The starting design is a nanobody (VHH) directed at a SnoaL-like domain-containing protein from Rhodothermales, of which the sequence shown may be a single domain. All structures and binding effects described here come from computation, and none has been measured experimentally.

Target sequence: MPYRPDIETTLARFADAWNTDDPDRRWSLVHSCAAGEVTYLGPASPRPVEGQAALAAFLGLPDDEPSDEPPHVEIGPIDLLHDWVRAAWRRTAGEEARTGLLVARVDREHRLVEILHFVD

Starting nanobody: QVQLVESGGGLVQAGGSLRLSCAASGFTNNIVFLAWYRQAPGKEREWVAAIFLLLDIIKYADSVKGRFTISRDNAKNTVYLQMNSLKPEDTAVYYCYVLTDNQYWGQGTQVTVSA

Predicted complex (target, then binder):
């Protein structure tokens, strides 16, 4: 059964994994918020990103477009439907902002199993 | 038994070059990510260059673009960092980072660039 504070914690950890520059912290965050067989599908990856290691590496990729300000990802608010979560996604870097939607399935430990990332 | 052995550090004058090597052995799983990080005294460890093998992507920190080149030799299972036009700001301990189904750090090699 999904529990909203646990899912909010999972997504906060996922956002933190996106935002940290420390690979050790990113590794730990991904293992705490994603299942071992996690998959991620999004427009910035031409192939599915499969597994915790590939996800950690992907989240750590710097942008192609340099900015004076470090990029920052926020995830939320969320909507829950059984084992699925729909969450607003926003990424800011200086004056630039991108928005999108994360649709994800969670397991019984409230870890991300399948992540669909739509960017507006 | 996984081992990362770094070499090639040293003292060099500004404008000079060094080539760092990281010999990797004992891996039983596919490597998905190779990177160099560096840490200057009193500063946090920072990313320098990376190869995302899964996506065939090579990336560099802005501070080293055009001066540093990351590469690998699959036959020797070795990662390289060619550092050209070195500046005093490049002085740091440089660490090799390898990601498989686990993460591994090298012990670091000192690079010192004198004015």
């Amino acid at each position: 059964m999904p529990y909203r504070p646990d899912i909010e914690t999972t997504l906060a950890r996922f956002a933190d994994a996106w935002n940290t520059d420390d690979p050790d912290r990113r590794w730990s965050l991904v293992h705490s918020c994603a299942a071992g067989e996690v998959t991620y599908l999004g427009p910035a990856s031409p192939r599915p990103v499969e597994g915790q290691a590939a996800l950690a590496a992907f989240l750590g990729l710097p942008d192609d477009e340099p900015s004076d300000e470090p990029p920052h990802v926020e995830i939320g608010p969320i909507d829950l439907l059984h084992d699925w979560v729909r969450a607003a996604w926003r990424r800011t870097a200086g004056e630039e902002a991108r928005t999108g939607l994360l649709v994800a399935r969670v397991d019984r430990e409230h870890r991300l199993v399948e992540i669909l990332h739509f960017v507006d | 038994q996984v081992q990362l052995v770094e070499s090639g550090g040293g003292l060099v004058q500004a404008g000079g070059s060094l080539r760092l090597s990281c010999a990797a052995s004992g891996f039983t799983n596919n490597i998905v990510f190779l990177a160099w990080y560096r840490q200057a005294p009193g500063k946090e460890r920072e990313w320098v260059a990376a190869i995302f093998l899964l996506l065939d992507i090579i990336k560099y920190a802005d501070s080293v673009k055009g001066r540093f080149t990351i590469s690998r030799d699959n036959a020797k299972n070795t990662v390289y960092l060619q550092m050209n036009s070195l500046k005093p700001e490049d002085t740091a301990v440089y660490y090799c980072y390898v990601l498989t189904d686990n993460q591994y750090w090298g012990q670091g090699t000192q690079v010192t660039v004198s004015a």

Residues are numbered sequentially along each chain, not by an antibody scheme. The nanobody's CDR1 and CDR2 cover the target's helical Ala53, Ala57 and Phe58 and the neighbouring loop residues Arg47, Leu61, Pro62 and Asp64. CDR3 and part of the framework lie against a second helical patch, formed by target Pro23, Asp24 and Trp27. Each candidate mutates the parent sequence, the best nanobody so far, and is compared with it.

## Phe52His

Phe52His in CDR2 is predicted to improve binding. Histidine keeps the phenylalanine's packing against target Ala57, Phe58 and Leu61, while also touching Ala54 and hydrogen bonding to its backbone. Nearby, binder Val32 reaches target Ala54, and binder Leu55 gains contact with target Val49 and a backbone hydrogen bond to Arg47. A smaller ring with a polar nitrogen appears to suit this site, and the candidate becomes the parent sequence.

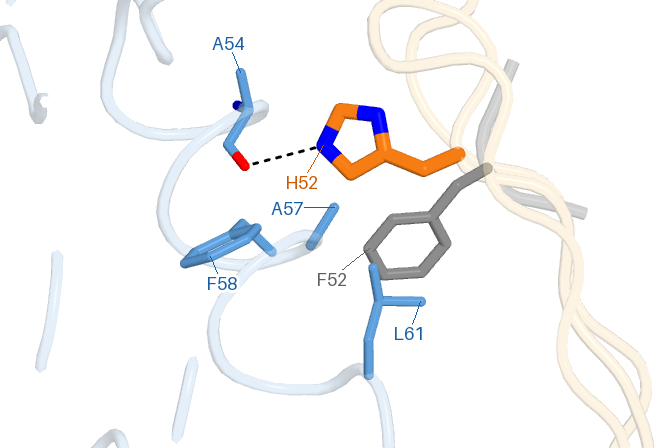
Phe52His beside target Ala54, Ala57, Phe58 and Leu61, with the old side chain in gray, the new one in orange and target residues in blue. The close-ups each come from a single predicted structure, whose polar contacts are dashed; the text follows the consensus of the predictions, so the two can differ.

## Asn29Ser

Asn29Ser leaves predicted binding essentially unchanged. Neither side chain makes lasting contact with the target from this CDR1 position, and asparagine stays.

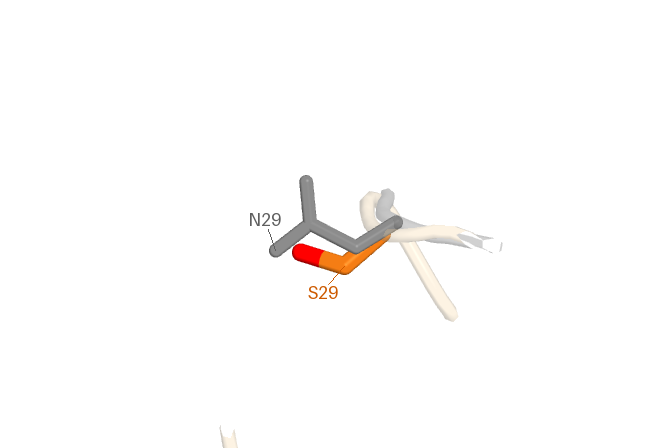
Asn29Ser, with no target residue near enough to draw.

## Leu99Tyr

With Leu99Tyr in CDR3, predicted binding is much weaker. Leucine packs between target Trp27 and Ala57, whereas the tyrosine variant cannot be placed reliably on the target. The space may be too tight for a long, rigid ring.

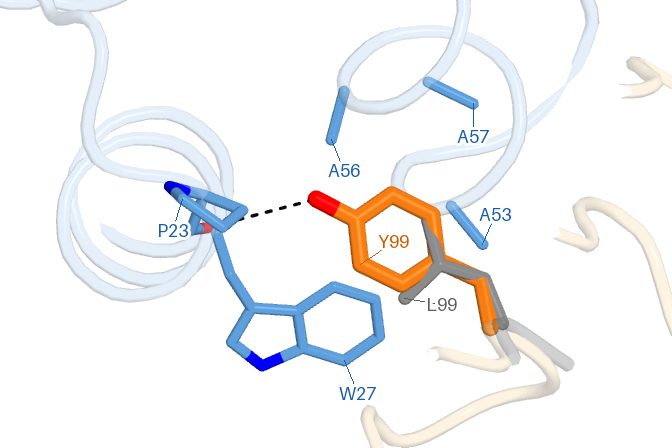
Leu99Tyr among target Pro23, Trp27, Ala53, Ala56 and Ala57.

## Thr100Val

Predicted affinity decreases with Thr100Val. This CDR3 threonine only grazes target Trp27 and Ala53, and valine grazes Ala53 alone, while binder Asn102 gains a hydrogen bond to Trp27. These contacts do not explain the decline, and threonine is retained.

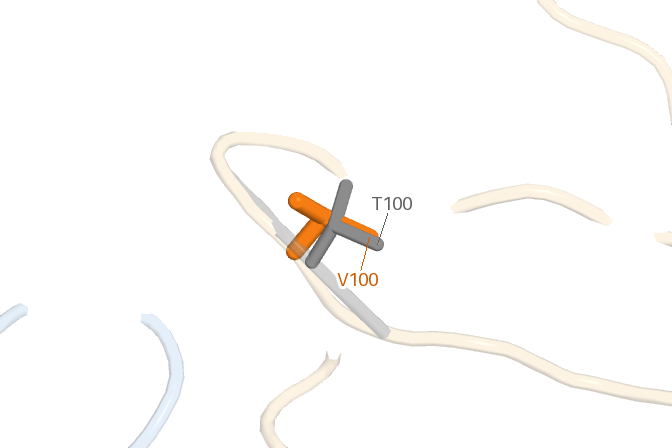
Thr100Val, with no target residue in drawing range.

## Ile57Leu

Ile57Leu in CDR2 makes little difference to predicted affinity. Leucine preserves the contact with target Leu61 and adds Pro46, and binder Phe33 also reaches Leu61. Either aliphatic isomer seems to fit, so the parent sequence stands.

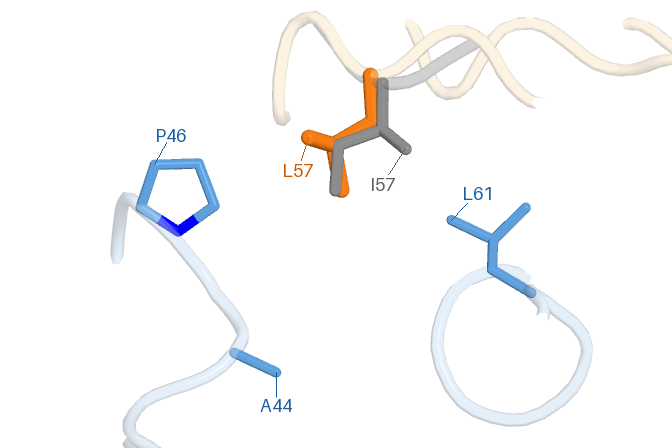
Ile57Leu near target Ala44, Pro46 and Leu61.

## Phe33Glu

Phe33Glu in CDR1 is predicted to impair binding severely. The phenyl ring rests on target Ala57, and with glutamate no dependable binding orientation emerges. A carboxylate is probably costly to bury against this nonpolar surface.

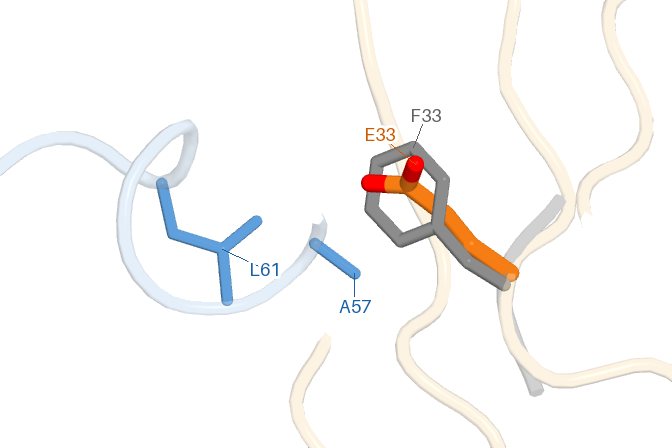
Phe33Glu facing target Ala57 and Leu61.

## Leu54Tyr+Leu55Asp

The CDR2 candidate Leu54Tyr+Leu55Asp is predicted to bind far more weakly. Both leucines form backbone hydrogen bonds to target Arg47, and Leu55 also packs against Arg47, Val49 and Phe58. After mutation, the arrangement of the complex is uncertain. Putting a charge on that hydrophobic patch is a plausible cause, although the two changes cannot be separated.

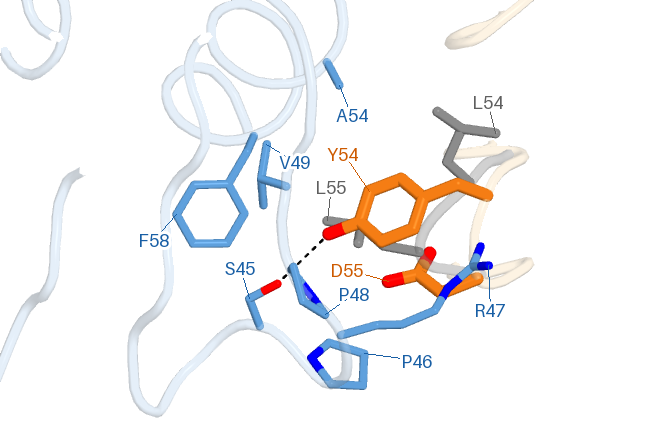
Leu54Tyr+Leu55Asp beside target Ser45 to Val49, Ala54 and Phe58.

## Asp101Tyr

Asp101Tyr in CDR3 sharply decreases predicted affinity. Aspartate only brushes target Trp27, and tyrosine brushes Trp27 and His31. Binder Leu99 and Gln103 even gain packing on target Ala53 and Asp24, respectively, so the contacts leave the loss unexplained.

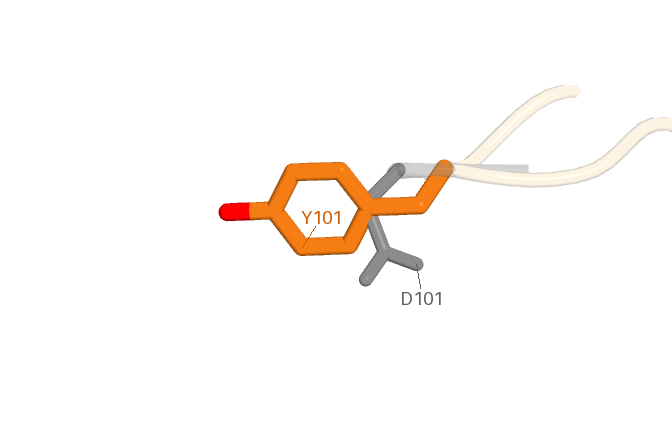
Asp101Tyr, with no target residue close enough to show.

## Val32Leu

Predicted binding is much weaker after Val32Leu in CDR1. Leucine packs on target Ala53 and Ala54 just as valine does, but binder His52 loses its hydrogen bond and packing with Ala54, along with its contact with target Phe58. The longer side chain apparently crowds the histidine out of position.

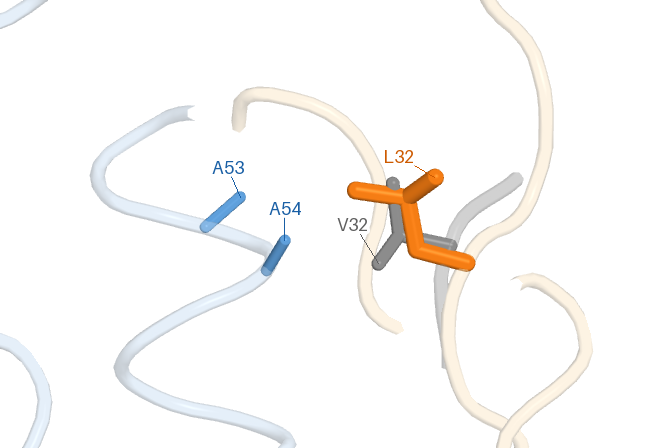
Val32Leu against target Ala53 and Ala54.

## Phe33Trp

The Phe33Trp candidate is predicted to bind much more weakly. Where phenylalanine sits on target Ala57, tryptophan yields no convincing complex. Aromatic character is evidently not sufficient, and the fused rings may exceed the room available.

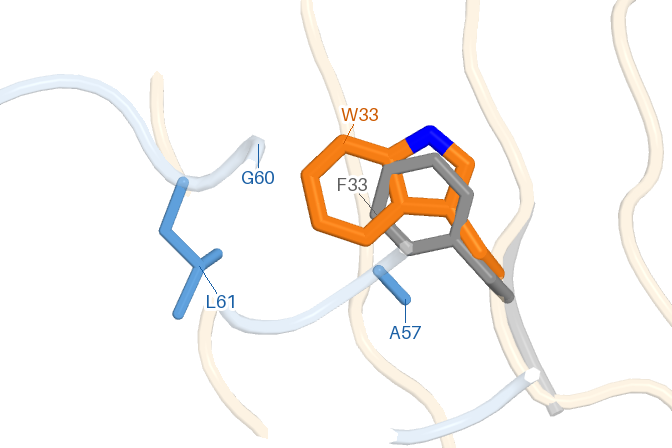
Phe33Trp near target Ala57, Gly60 and Leu61.

## Gln103Pro

Predicted affinity increases with Gln103Pro in CDR3. Both residues pack on target Trp27, but the surroundings adjust: binder Phe33 gains target Leu61, binder Ile57 gains Pro46, and binder Leu99 trades Ala57 for Ala53. Proline may stiffen the loop while offering a nonpolar ring to the indole. The mutation is carried forward.

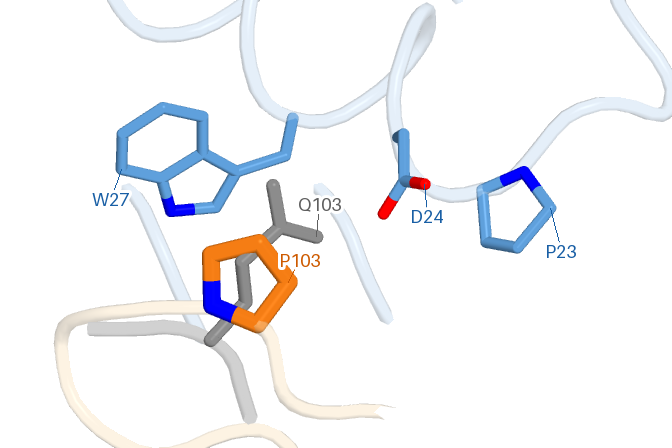
Gln103Pro beside target Pro23, Asp24 and Trp27.

## Lys59Pro

Lys59Pro, at the end of CDR2, is predicted to impair binding. Proline keeps the contact with target Pro62 and adds Leu61, but cannot replace the lysine's salt bridge to Asp64. Binder Arg45 also loses a salt bridge to target Asp22, and binder His52 loses Leu61. The added packing seems a poor exchange for charge pairing.

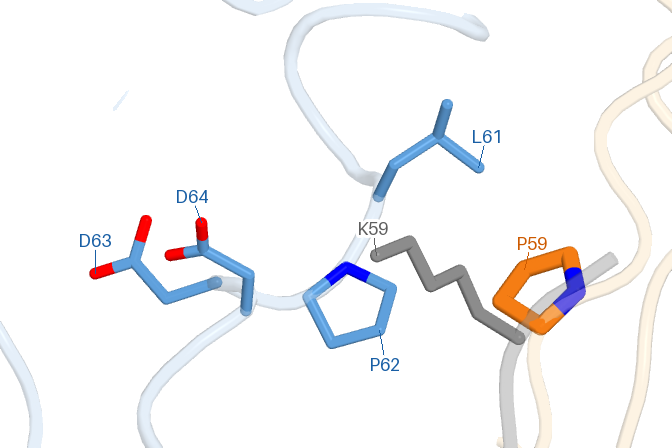
Lys59Pro alongside target Leu61, Pro62, Asp63 and Asp64.

## Asp101Glu+Asn102Gly

Predicted binding is about the same with Asp101Glu+Asn102Gly in CDR3. The backbone hydrogen bond that Asp101 now makes to target Trp27 disappears, leaving both positions in only marginal contact with that residue. Binder Tyr97 gains a hydrogen bond to the target Pro23 backbone, while binder Phe33 loses target Leu61. These changes may offset one another, and neither mutation is kept.

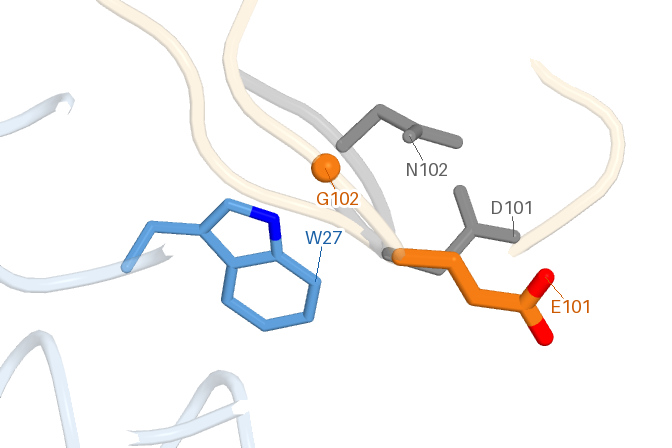
Asp101Glu+Asn102Gly near target Trp27.

## Leu55Phe

Leu55Phe greatly decreases predicted affinity. Phenylalanine still packs on target Arg47, Val49 and Phe58 and adds Pro46, but the backbone hydrogen bond to Arg47 is gone. Binder Leu54 gains target Ala54, whereas binder Val32 loses it and binder Phe33 loses Leu61. The larger ring probably pushes CDR2 out of register.

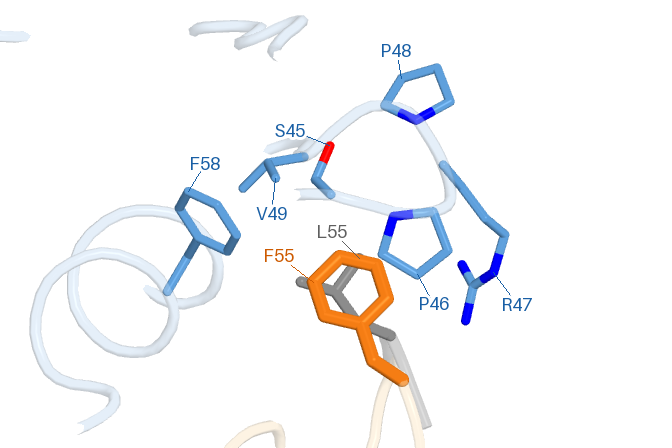
Leu55Phe against target Ser45 to Val49 and Phe58.

## Leu54His+Leu55Trp

Leu54His+Leu55Trp is also predicted to impair binding severely. In the parent sequence, Leu54 only skims target Arg47 and Ala54, while Leu55 supplies packing and a backbone hydrogen bond. The double mutant has no well-defined placement. Excess bulk at position 55 would agree with the phenylalanine result, but histidine may contribute.

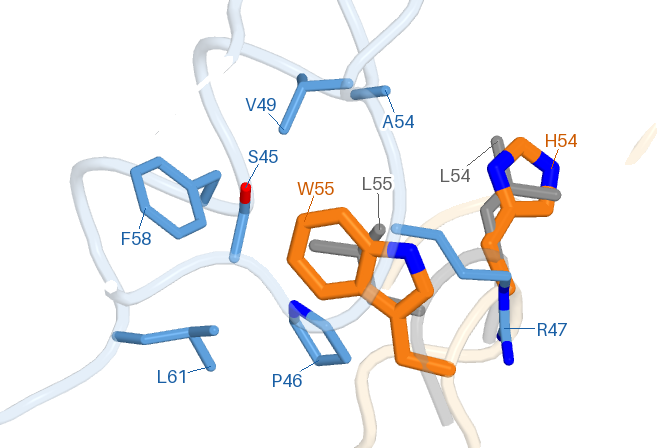
Leu54His+Leu55Trp among target Ser45, Pro46, Arg47, Val49, Ala54, Phe58 and Leu61.

## Phe33Tyr+Leu54Pro

The Phe33Tyr+Leu54Pro candidate is predicted to bind more tightly. Tyrosine stays on target Ala57 but gives up Leu61. Proline replaces a glancing contact with a backbone hydrogen bond to target Arg47, although binder Asp56 loses its salt bridge to that arginine. Proline may hold the CDR2 turn in a favorable shape, but neither mutation is tested alone, so the gain belongs to the pair. Both enter the parent sequence.

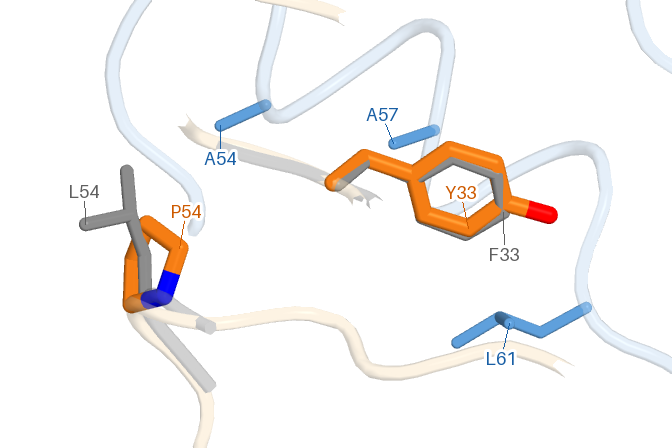
Phe33Tyr+Leu54Pro near target Ala54, Ala57 and Leu61.

## Tyr97Arg

With Tyr97Arg, at the base of CDR3, predicted binding is weaker. Arginine still packs on target Pro23, and adds a hydrogen bond to its backbone and a salt bridge to Asp24, while binder Asp101 loses its backbone hydrogen bond to target Trp27. The new polar contacts apparently do not make up for an aromatic ring against proline.

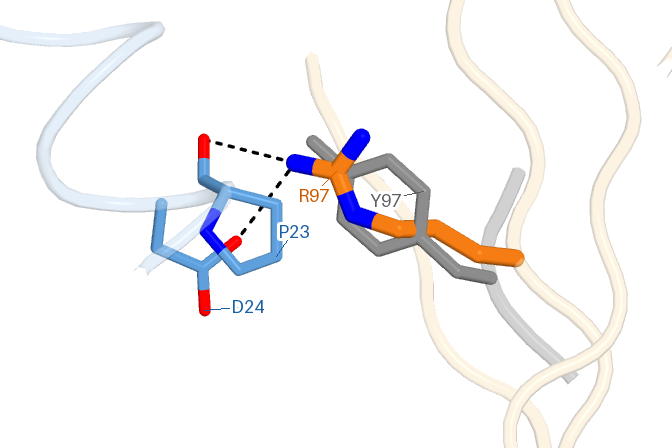
Tyr97Arg beside target Pro23 and Asp24.

## Ile57Tyr+Tyr97Asn

Predicted affinity decreases steeply with Ile57Tyr+Tyr97Asn. In the parent sequence, Ile57 packs on target Pro46 and Leu61, and Tyr97 on Pro23. Altering both patches at once leaves the binding mode unresolved, and either mutation could be responsible.

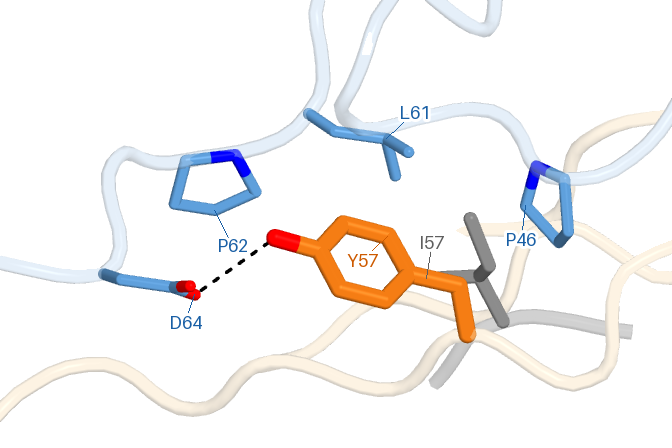
The Ile57Tyr mutation near target Pro46, Leu61, Pro62 and Asp64.

## Tyr97Val

Tyr97Val is predicted to bind far more weakly. Valine loses the tyrosine's contact with target Pro23, the nanobody shifts, and binder Ile57 separates from target Pro46. Valine is probably too short to reach Pro23, a contact that appears to steady the whole complex.

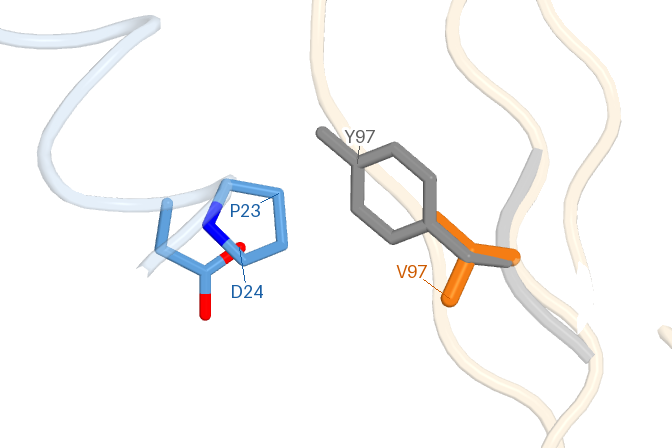
Tyr97Val facing target Pro23 and Asp24.

## The resulting design

The best design combines Phe33Tyr+Phe52His+Leu54Pro+Gln103Pro. It is predicted to bind much more tightly than the starting nanobody, and its interface is modelled with confidence.

Final nanobody: QVQLVESGGGLVQAGGSLRLSCAASGFTNNIVYLAWYRQAPGKEREWVAAIHLPLDIIKYADSVKGRFTISRDNAKNTVYLQMNSLKPEDTAVYYCYVLTDNPYWGQGTQVTVSA

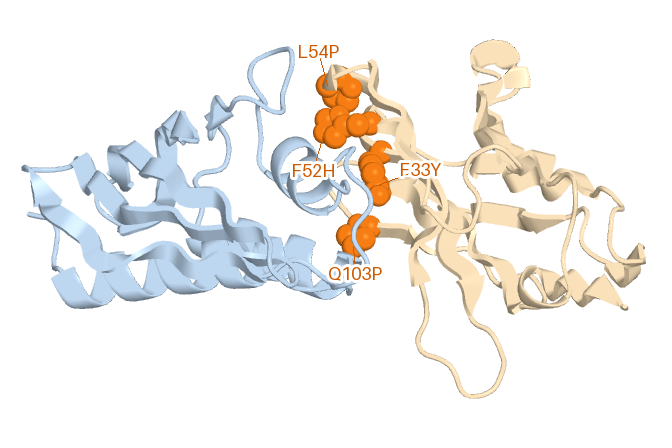
The final complex, with the target in pale blue, the nanobody in pale orange and side chains that differ from the start as orange spheres.

Over the target helix bearing Ala53 to Phe58, the predictions favor closely sized binder residues: valine at 32, a single aromatic ring at 33, and a histidine at 52 that can hydrogen bond to the Ala54 backbone. Along the target's Arg47 loop, they favor backbone hydrogen bonds from binder Leu55 and Pro54, the latter introduced together with Tyr33. Isoleucine or leucine serves at binder position 57, and Lys59 supplies a positive partner for target Asp64.

On the target's Pro23 and Trp27 patch, the preferred binder residues are tyrosine at 97, leucine at 99 and proline at 103, supported by the unmutated framework residues Tyr37, Arg45 and Trp105. The predictions disfavor extra bulk at binder positions 32, 55, 99 and 101, tryptophan or a negative charge at 33, valine at 100, proline at 59, and loss of the ring at 97. Added contacts alone are a poor guide, since this surface appears to reward side chains that fit without disturbing their neighbours' packing and hydrogen bonds.